The target is a glycosyltransferase family 4 protein from Methanosarcinales, possibly just one domain of it: MRILMLNYEYPPLGGGGSNACKYILKEFAKKNLEVDLVTSSSVNTFETEKMGSTISIYKLPVNKKDIHYWTQREIITYSLKAHSFIKNITKFRGSCS

The starting binder is a nanobody (VHH) of 126 residues: DVQLVESGGGLVQAGGSLRVSCAASGRTFSLIVMGWFRQAPGKEREFVAAIILIGGSTYYADSVKGRFTISRDSAKNTVYLQMNSLKPEDTAVYYCAADGQVIIIDDTLHFGGAYWGQGTQVTVSS

Predicted starting complex, target first:
């Protein structure tokens, strides 16, 4: 079983919704579920984070200006980059069988 | 925030066709998924169809595959559900739902619907 999560905000970006996302990932990690989260970078470069052995967090640059406020342009940038990233996500995980 | 308004419901004979629409307004740029749920009297609300707004990937409940088609008009922030070969068991209130996050498990889409419309009645007579 492989889980793909799409959410444009993850700490330190955003507020309550991003904290809920982190909480959900911690619960998935406790259950040893394989999860890819595609989210946004606060530092305007592509970044990755691992949580436990099974959670991969991919942070896409969106030219973020304020970590607590989202503009229309920033969210649209995320959506376009996430679409492209997902088509190629298996390159980052290795190919399946 | 986001407002969803359904339209196009009505009465149709079995075997007929109907198209329902969902227009989104407000902060629509924050949405990544839109879709349809339905609820018949005395039953729980069930998933019908969804579309990922970037890329256009579509997902359907098994009970409607081959008969229903979800599509979108990005210029109008509107999602359509074309319902063909309608059966009396398709009778329900059809709700539009949307969300800024989605979870995909083994090619099955899950979203909780952060936003909901008021629903549109579809009645299929025999």
């Amino acid at each position: 079983m492989r889980i793909l999560m799409l959410n444009y905000e993850y700490p330190p970006l955003g507020g309550g919704g991003s904290n809920a996302c982190k909480y959900i990932l911690k619960e998935f990690a406790k259950k040893n579920l394989e999860v890819d989260l595609v989210t946004s970078s606060s530092v305007n470069t592509f970044e990755t984070e691992k949580m436990g052995s099974t959670i991969s967090i991919y942070k896409l640059p969106v030219n973020k200006k304020d970590i607590h406020y989202w503009t229309q342009r920033e969210i649209i940038t995320y959506s376009l980059k996430a679409h492209s990233f997902i088509k190629n996500i298996t390159k980052f995980r290795g190919s399946c069988s | 925030d986001v407002q969803l308004v359904e339209s196009g419901g009505g009465l149709v004979q079995a075997g007929g066709s109907l198209r329902v629409s969902c227009a989104a307004s407000g902060r629509t740029f924050s949405l990544i998924v839109m879709g349809w749920f339905r609820q018949a009297p005395g039953k729980e609300r069930e998933f019908v169809a969804a579309i990922i707004l970037i890329g256009g990937s579509t997902y359907y409940a098994d009970s409607v595959k081959g008969r229903f088609t979800i599509s979108r008009d990005s210029a109008k922030n509107t999602v359509y559900l074309q319902m063909n070969s309608l059966k009396p068991e398709d009778t329900a209130v059809y709700y539009c739902a949307a969300d800024g996050q989605v979870i995909i498990i083994d090619d099955t889409l899950h979203f909780g619907g952060a936003y909901w419309g008021q629903g549109t009645q579809v009645t299929v007579s025999s």

The site combines a strand near the target's N terminus, Ile3 to Asn7, with a helical surface running from Gln72 to His83. The binder's CDR3 lies along the strand: its Val102 and Ile104 form backbone hydrogen bonds with target Leu6 and Leu4, while Ile103 and Ile105 add side-chain contacts. From CDR1, Phe29 rests against the helical surface and Ile32 against target Leu6. From CDR2, Ile54 meets target Ser79 and His83. Residues are numbered sequentially along each chain, without an antibody scheme.

All structures and binding effects here come from computation, not from experiment. Each mutant is built on the best design so far, the incumbent, and compared with it.

Changing Phe29 to Ser and Ile103 to Glu is predicted to be strongly deleterious. In the starting design, Phe29 covers target Gln72, Ile75 and Ile76, and Ile103 lies against target Met5. The mutant has no reliably modelled position on the target. Both swaps put polar groups at largely nonpolar contacts, so either could be responsible.

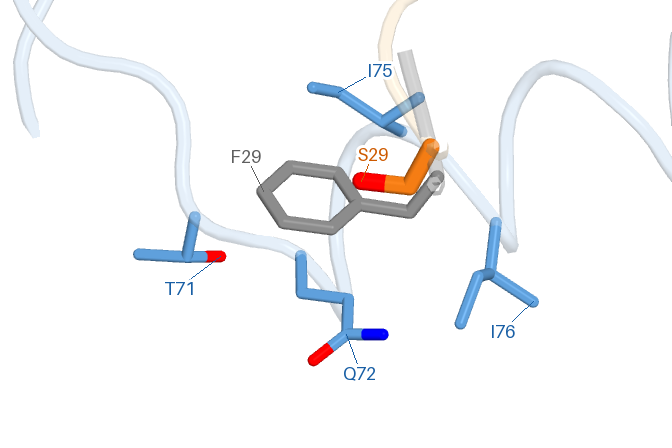
Phe29 to Ser beside target Thr71, Gln72, Ile75 and Ile76, with the old side chain in gray, the new one in orange and the target's residues in blue. Here and below, any dashes link polar atoms that lie close in one sampled model; a bond that most other predictions lack is treated as absent in the text.

With Gly55 to Tyr, in CDR2, the modelled interaction gets stronger. Glycine has no side chain and only grazes target His83, whereas the tyrosine reaches Leu6, His83 and Ile86. Its ring probably helps by covering nonpolar surface between the target's strand and helix. This mutant becomes the incumbent.

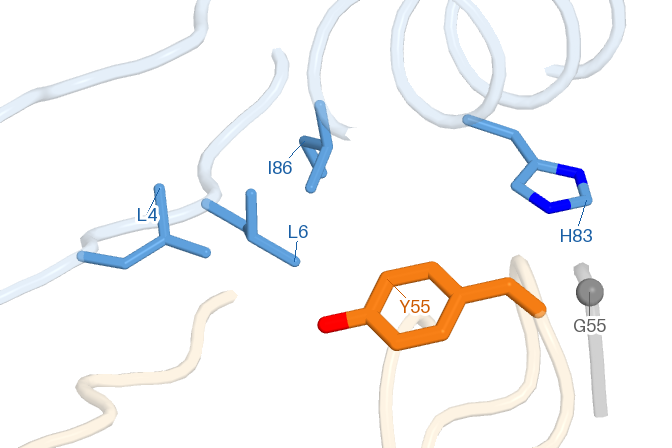
Gly55 to Tyr, with target Leu4, Leu6, His83 and Ile86.

The mutant combining Ile32 to Asn with Ile104 to Leu scores far below the incumbent. Ile32 had touched target Leu6 and Tyr8, and Ile104 had met target Leu4 through both backbone and side chain. No dependable pose remains. Asparagine is polar for its surroundings, and leucine favors a strand less than isoleucine does, but the two effects cannot be separated.

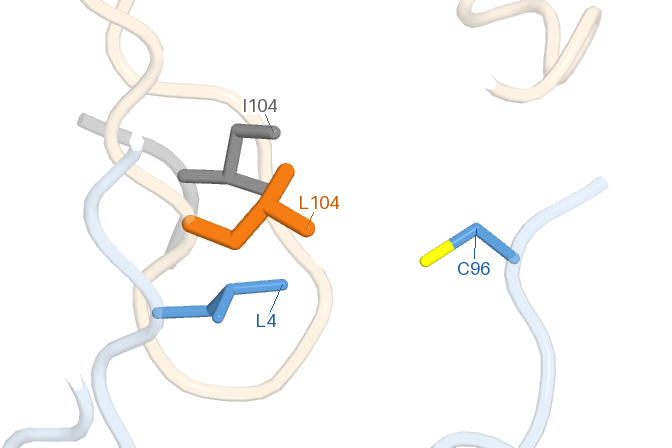
Ile104 to Leu, with target Leu4 and Cys96.

Phe29 to Leu, on its own, is predicted to impair binding severely. The incumbent's ring sits against target Gln72 and Ile75, and with leucine the binder can no longer be placed with confidence. Since leucine is also hydrophobic, the position seems to need something more, perhaps the reach and flat face of a large ring.

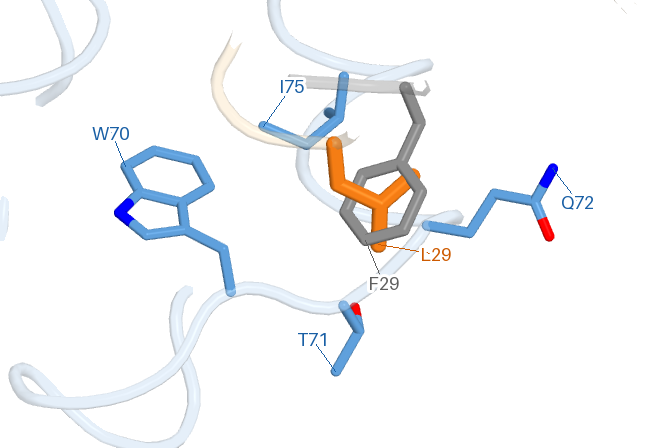
Phe29 to Leu, with target Trp70, Thr71, Gln72 and Ile75.

When Ile32 to Val is paired with Ile105 to Gln, the modelled interaction gets much weaker. Valine shortens the side chain that meets target Leu6 and Tyr8, and glutamine brings a polar amide to the contact with target Met1 and Ile3. The pose becomes uncertain. Lost nonpolar contact at either place is a plausible cause.

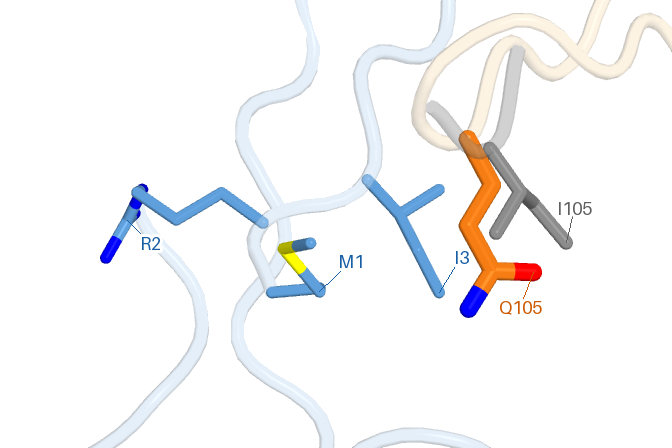
Ile105 to Gln, with target Met1, Arg2 and Ile3.

A mutant carrying Phe29 to His and Ser30 to Gln is predicted to bind far worse. Phe29 had rested on target Gln72 and Ile75, while Ser30 only brushed Tyr8 and Ile75, and the mutant yields no trustworthy complex. Histidine is aromatic but smaller and more polar than phenylalanine, which may matter, although the glutamine could also contribute.

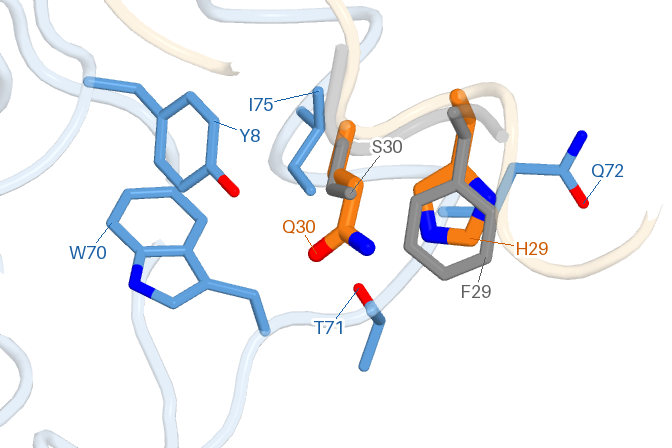
Phe29 to His and Ser30 to Gln, with target Tyr8, Trp70, Thr71, Gln72 and Ile75.

Ser30 to Ile is predicted to be beneficial. Where serine made only glancing contact, isoleucine settles against target Ile75, and its backbone forms a hydrogen bond to target Tyr8. Neighboring Phe29 also gains contact with target Thr71. The branched, nonpolar side chain appears to seat CDR1 more snugly, and the swap is carried forward.

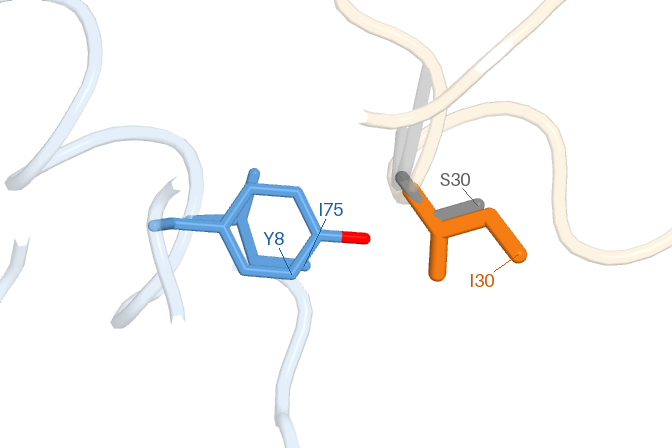
Ser30 to Ile, with target Tyr8 and Ile75.

Phe29 to Val is predicted to be highly deleterious. Valine keeps the contact with target Ile75 but loses Thr71 and Gln72. Nearby, Ile30 gives up its hold on Tyr8 and Ile75, and binder Arg27 loses a hydrogen bond to the backbone of target Trp70. A new contact between Ile32 and target Asn7 does not compensate. The large ring apparently helps position much of CDR1.

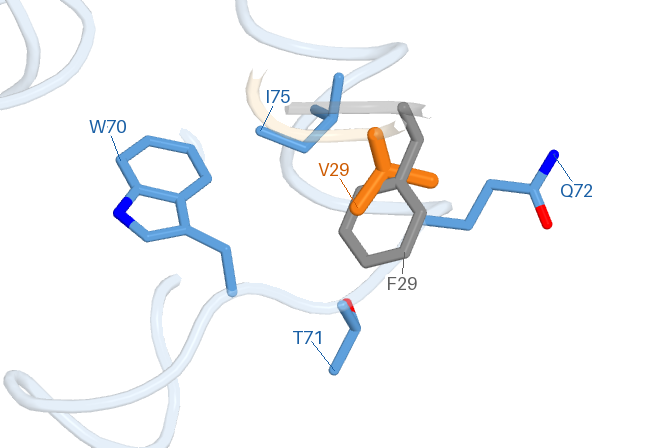
Phe29 to Val, with target Trp70, Thr71, Gln72 and Ile75.

With Ile32 to Pro, the mutant scores well below the incumbent, a large drop. Isoleucine had touched target Leu6 and Tyr8, but proline keeps no consistent contact. Ile30 now leans on Tyr8 without its backbone hydrogen bond, while binder Asp106 gains contacts with target Met1 and Arg2. Proline restricts the backbone and lacks an amide hydrogen, so it may distort the loop as well as shorten its reach.

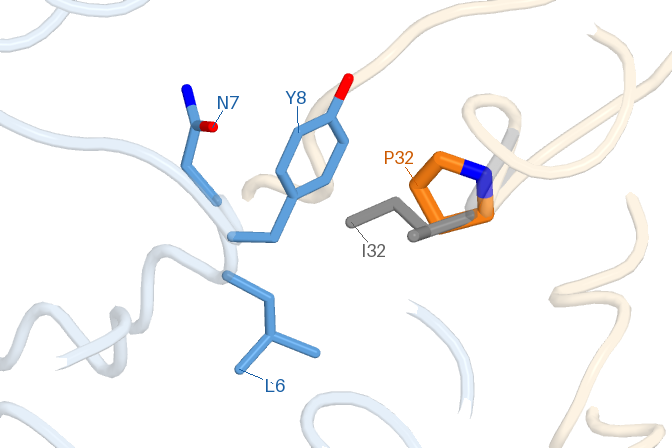
Ile32 to Pro, with target Leu6, Asn7 and Tyr8.

Tyr55 to Arg is predicted to impair binding. In the incumbent, tyrosine contacts target Leu6 and His83. Arginine keeps His83 and touches Ile86, but leaves Leu6. A positive charge is probably unwelcome in this largely nonpolar neighborhood.

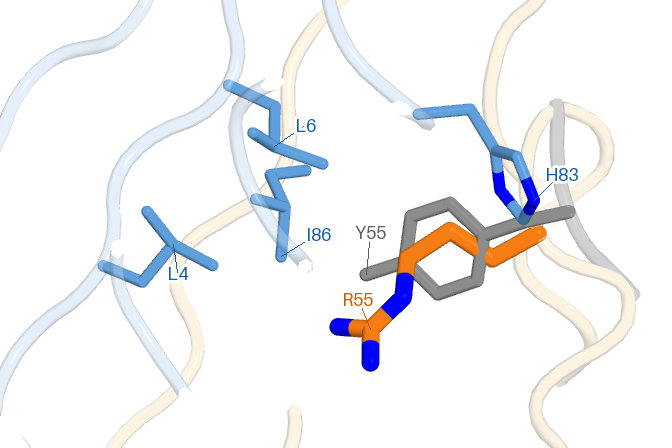
Tyr55 to Arg, with target Leu4, Leu6, His83 and Ile86.

Swapping Ile54 to Gln together with Ile105 to Trp makes the modelled interaction weaker. Glutamine still meets target Ser79, and tryptophan keeps Met1 and Ile3 while extending to target Leu33. Neither position loses a partner, so the contacts do not explain the decline, and it cannot be assigned to one swap.

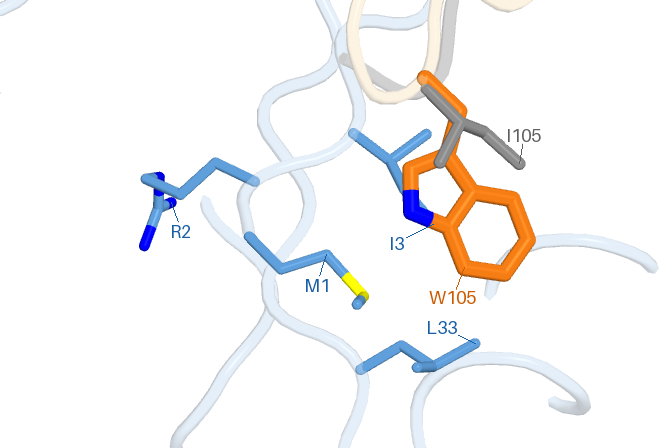
Ile105 to Trp, with target Met1, Arg2, Ile3 and Leu33.

Ile105 to Tyr is predicted to be neutral. The ring lies against target Met1 and Ile3, just as isoleucine does. This end of the strand pairing seems to accept either an aliphatic or an aromatic side chain. The incumbent keeps its isoleucine.

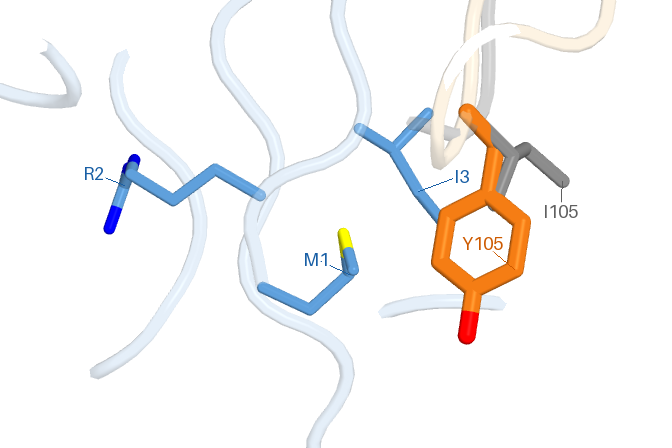
Ile105 to Tyr, with target Met1, Arg2 and Ile3.

The combination of Phe29 to Tyr and Ile32 to Leu scores about level with the incumbent. Tyrosine retains target Gln72 and Ile75 but not Thr71, and leucine retains Leu6 while trading Tyr8 for Tyr78. Binder Arg27 loses its hydrogen bond to Trp70, and Asp106 picks up Met1 and the Arg2 backbone. The result fits a preference for a large ring at position 29, though the swaps might offset each other. Neither is adopted here.

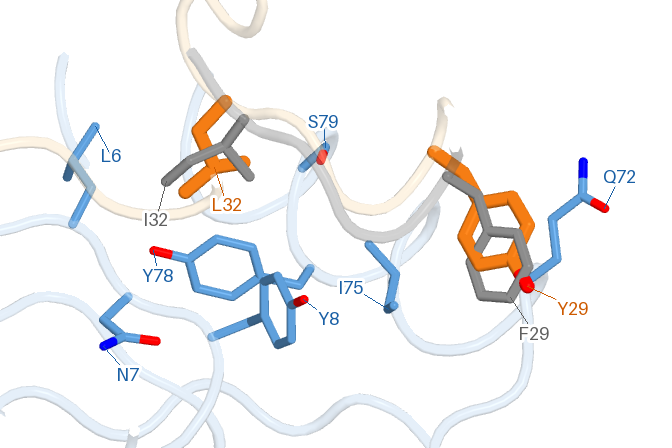
Phe29 to Tyr and Ile32 to Leu, with target Leu6, Tyr8, Gln72, Ile75 and Tyr78.

Asp99 to Gly together with Ile105 to Tyr is predicted to improve binding. Position 99 has no lasting target contact before or after, Tyr105 keeps Met1 and Ile3, and binder Gln101 loses its hydrogen bond to target Asn7. The contacts therefore do not account for the gain. Because the tyrosine alone was neutral on the same incumbent, the evidence points to Gly99, by itself or with the tyrosine, perhaps by letting CDR3 relax. Both swaps enter the incumbent.

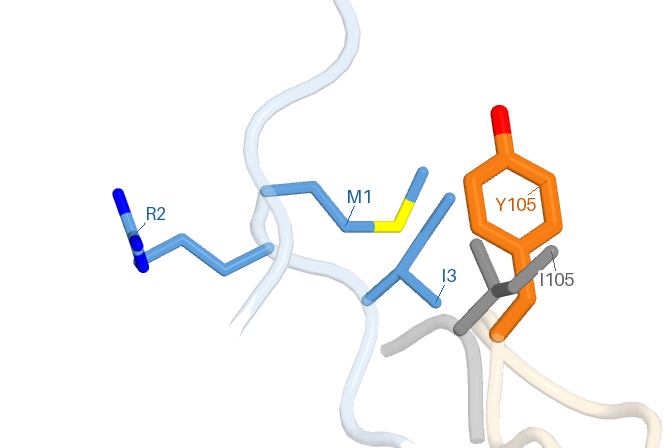
Ile105 to Tyr, with target Met1, Arg2 and Ile3.

With Ile103 to Arg, the binder is predicted to bind worse. Isoleucine rests against target Met5 and Phe28, and arginine keeps both while adding Ile24. All these partners are hydrophobic, so the added contact may not repay the cost of placing a long, charged side chain among them.

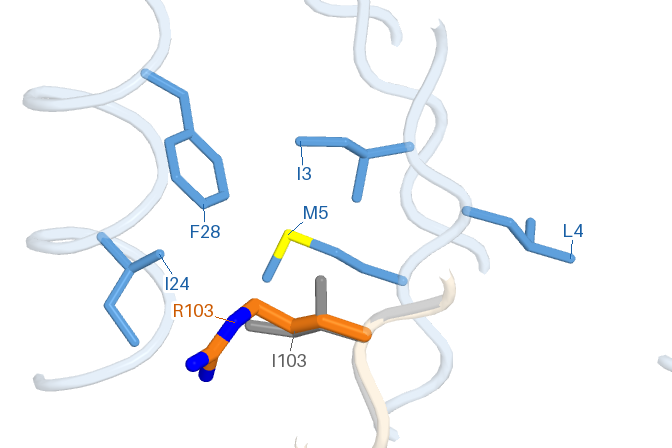
Ile103 to Arg, with target Ile3, Leu4, Met5, Ile24 and Phe28.

Ile103 to Phe is predicted to be deleterious. The ring reaches target Ile3 and Ile24 in addition to Met5 and Phe28, so lost contact is not the explanation, and neither is charge. Taken with arginine, this suggests that a compact, β-branched residue suits the strand here better than a larger one.

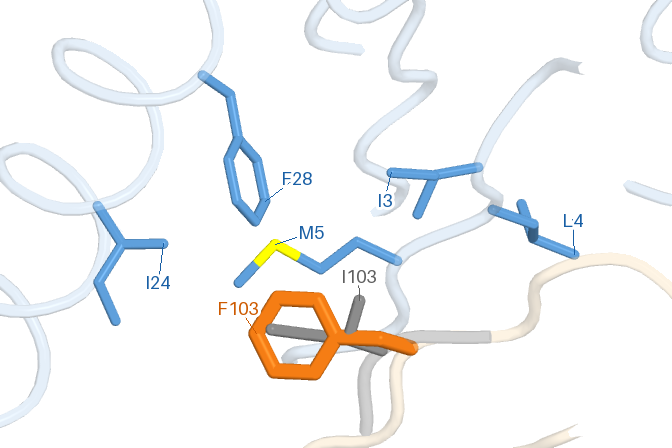
Ile103 to Phe, with target Ile3, Leu4, Met5, Ile24 and Phe28.

For Ile32 to Leu with Val33 to Ala, the modelled interaction gets stronger. Leucine keeps target Leu6 and Tyr8 and adds Tyr78, while position 33 makes no persistent target contact in either form. Ile54 gains target Leu80, but Ile30 loses Ile75 and Val102 no longer nestles against Leu6. Leucine may fit better, or alanine may let the loops resettle; neither swap is tested alone. Both are carried forward.

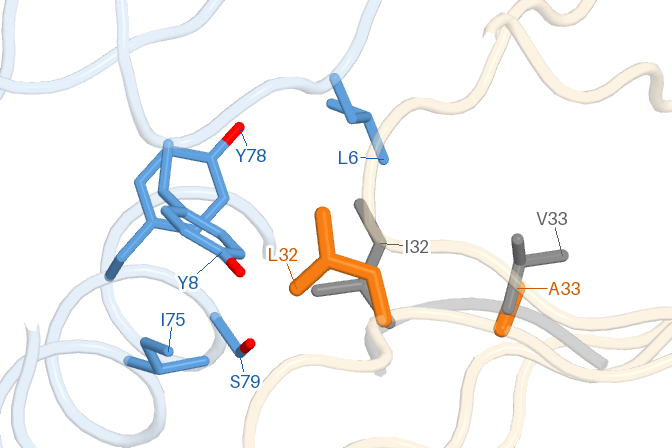
Ile32 to Leu and Val33 to Ala, with target Leu6, Tyr8, Ile75, Tyr78 and Ser79.

Tyr55 to Gly is predicted to leave binding about unchanged. By now the tyrosine lies against target Ser79 and His83, whereas glycine only skims His83, and binder Gln101 loses its contact with target Gly17. The ring that helped earlier no longer reaches Leu6, which may be why it is dispensable: a swap's value can depend on its background. The incumbent retains Tyr55.

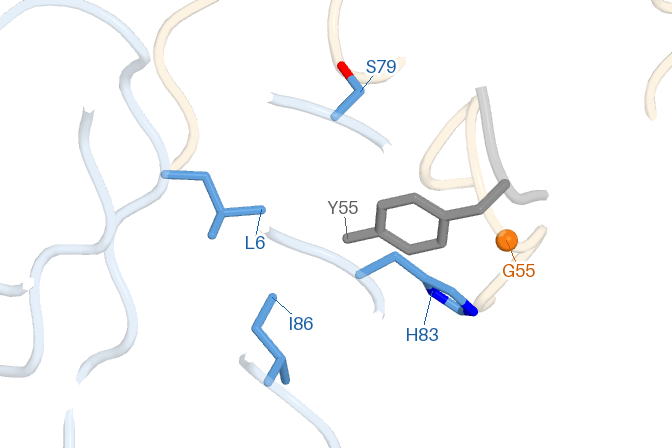
Tyr55 to Gly, with target Leu6, Ser79, His83 and Ile86.

The best design overall carries Ser30 to Ile, Ile32 to Leu, Val33 to Ala, Gly55 to Tyr, Asp99 to Gly and Ile105 to Tyr. It scores far above the starting binder, and its interface is modelled with confidence.

Its sequence is: DVQLVESGGGLVQAGGSLRVSCAASGRTFILLAMGWFRQAPGKEREFVAAIILIYGSTYYADSVKGRFTISRDSAKNTVYLQMNSLKPEDTAVYYCAAGGQVIIYDDTLHFGGAYWGQGTQVTVSS

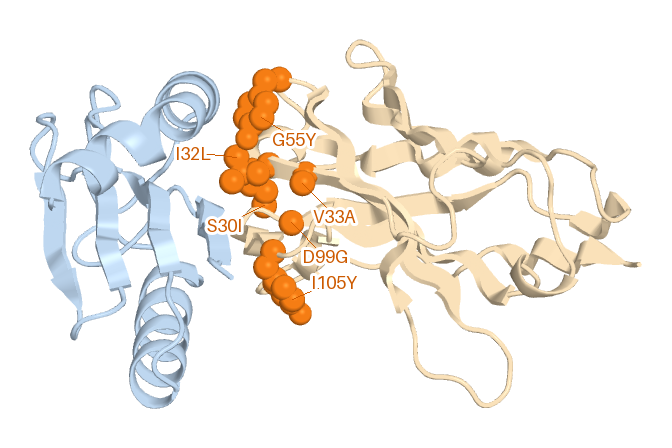
The whole final complex, with the target in pale blue, the binder in pale orange and the side chains that differ from the start as orange spheres.

For this target, the predictions favor a CDR3 that pairs with the N-terminal strand, with the backbones of Val102 and Ile104 bonded to target Leu6 and Leu4. Between them, position 103 does best with isoleucine against target Met5, and the larger arginine and phenylalanine are best avoided. Position 105 accepts isoleucine or tyrosine over target Met1 and Ile3.

In CDR1, the predictions favor a large aromatic ring at position 29 against target Thr71, Gln72 and Ile75. Phenylalanine is the best supported, tyrosine appears tolerable, and every mutant with a smaller residue there scores far lower. Isoleucine suits position 30, whose backbone bonds to target Tyr8. Position 32 does well with leucine or isoleucine against target Leu6 and Tyr8, and poorly with proline.

In CDR2, Ile54 lies against target Ser79 and Leu80, while Tyr55 helps in one background and is optional in another, and arginine in its place is disfavored. Small residues at positions 33 and 99 accompany predicted gains without steadily touching the target. Overall, the predictions favor nonpolar side chains of the right shape, and disfavor charge at the hydrophobic contacts or bulk that merely touches more of the target.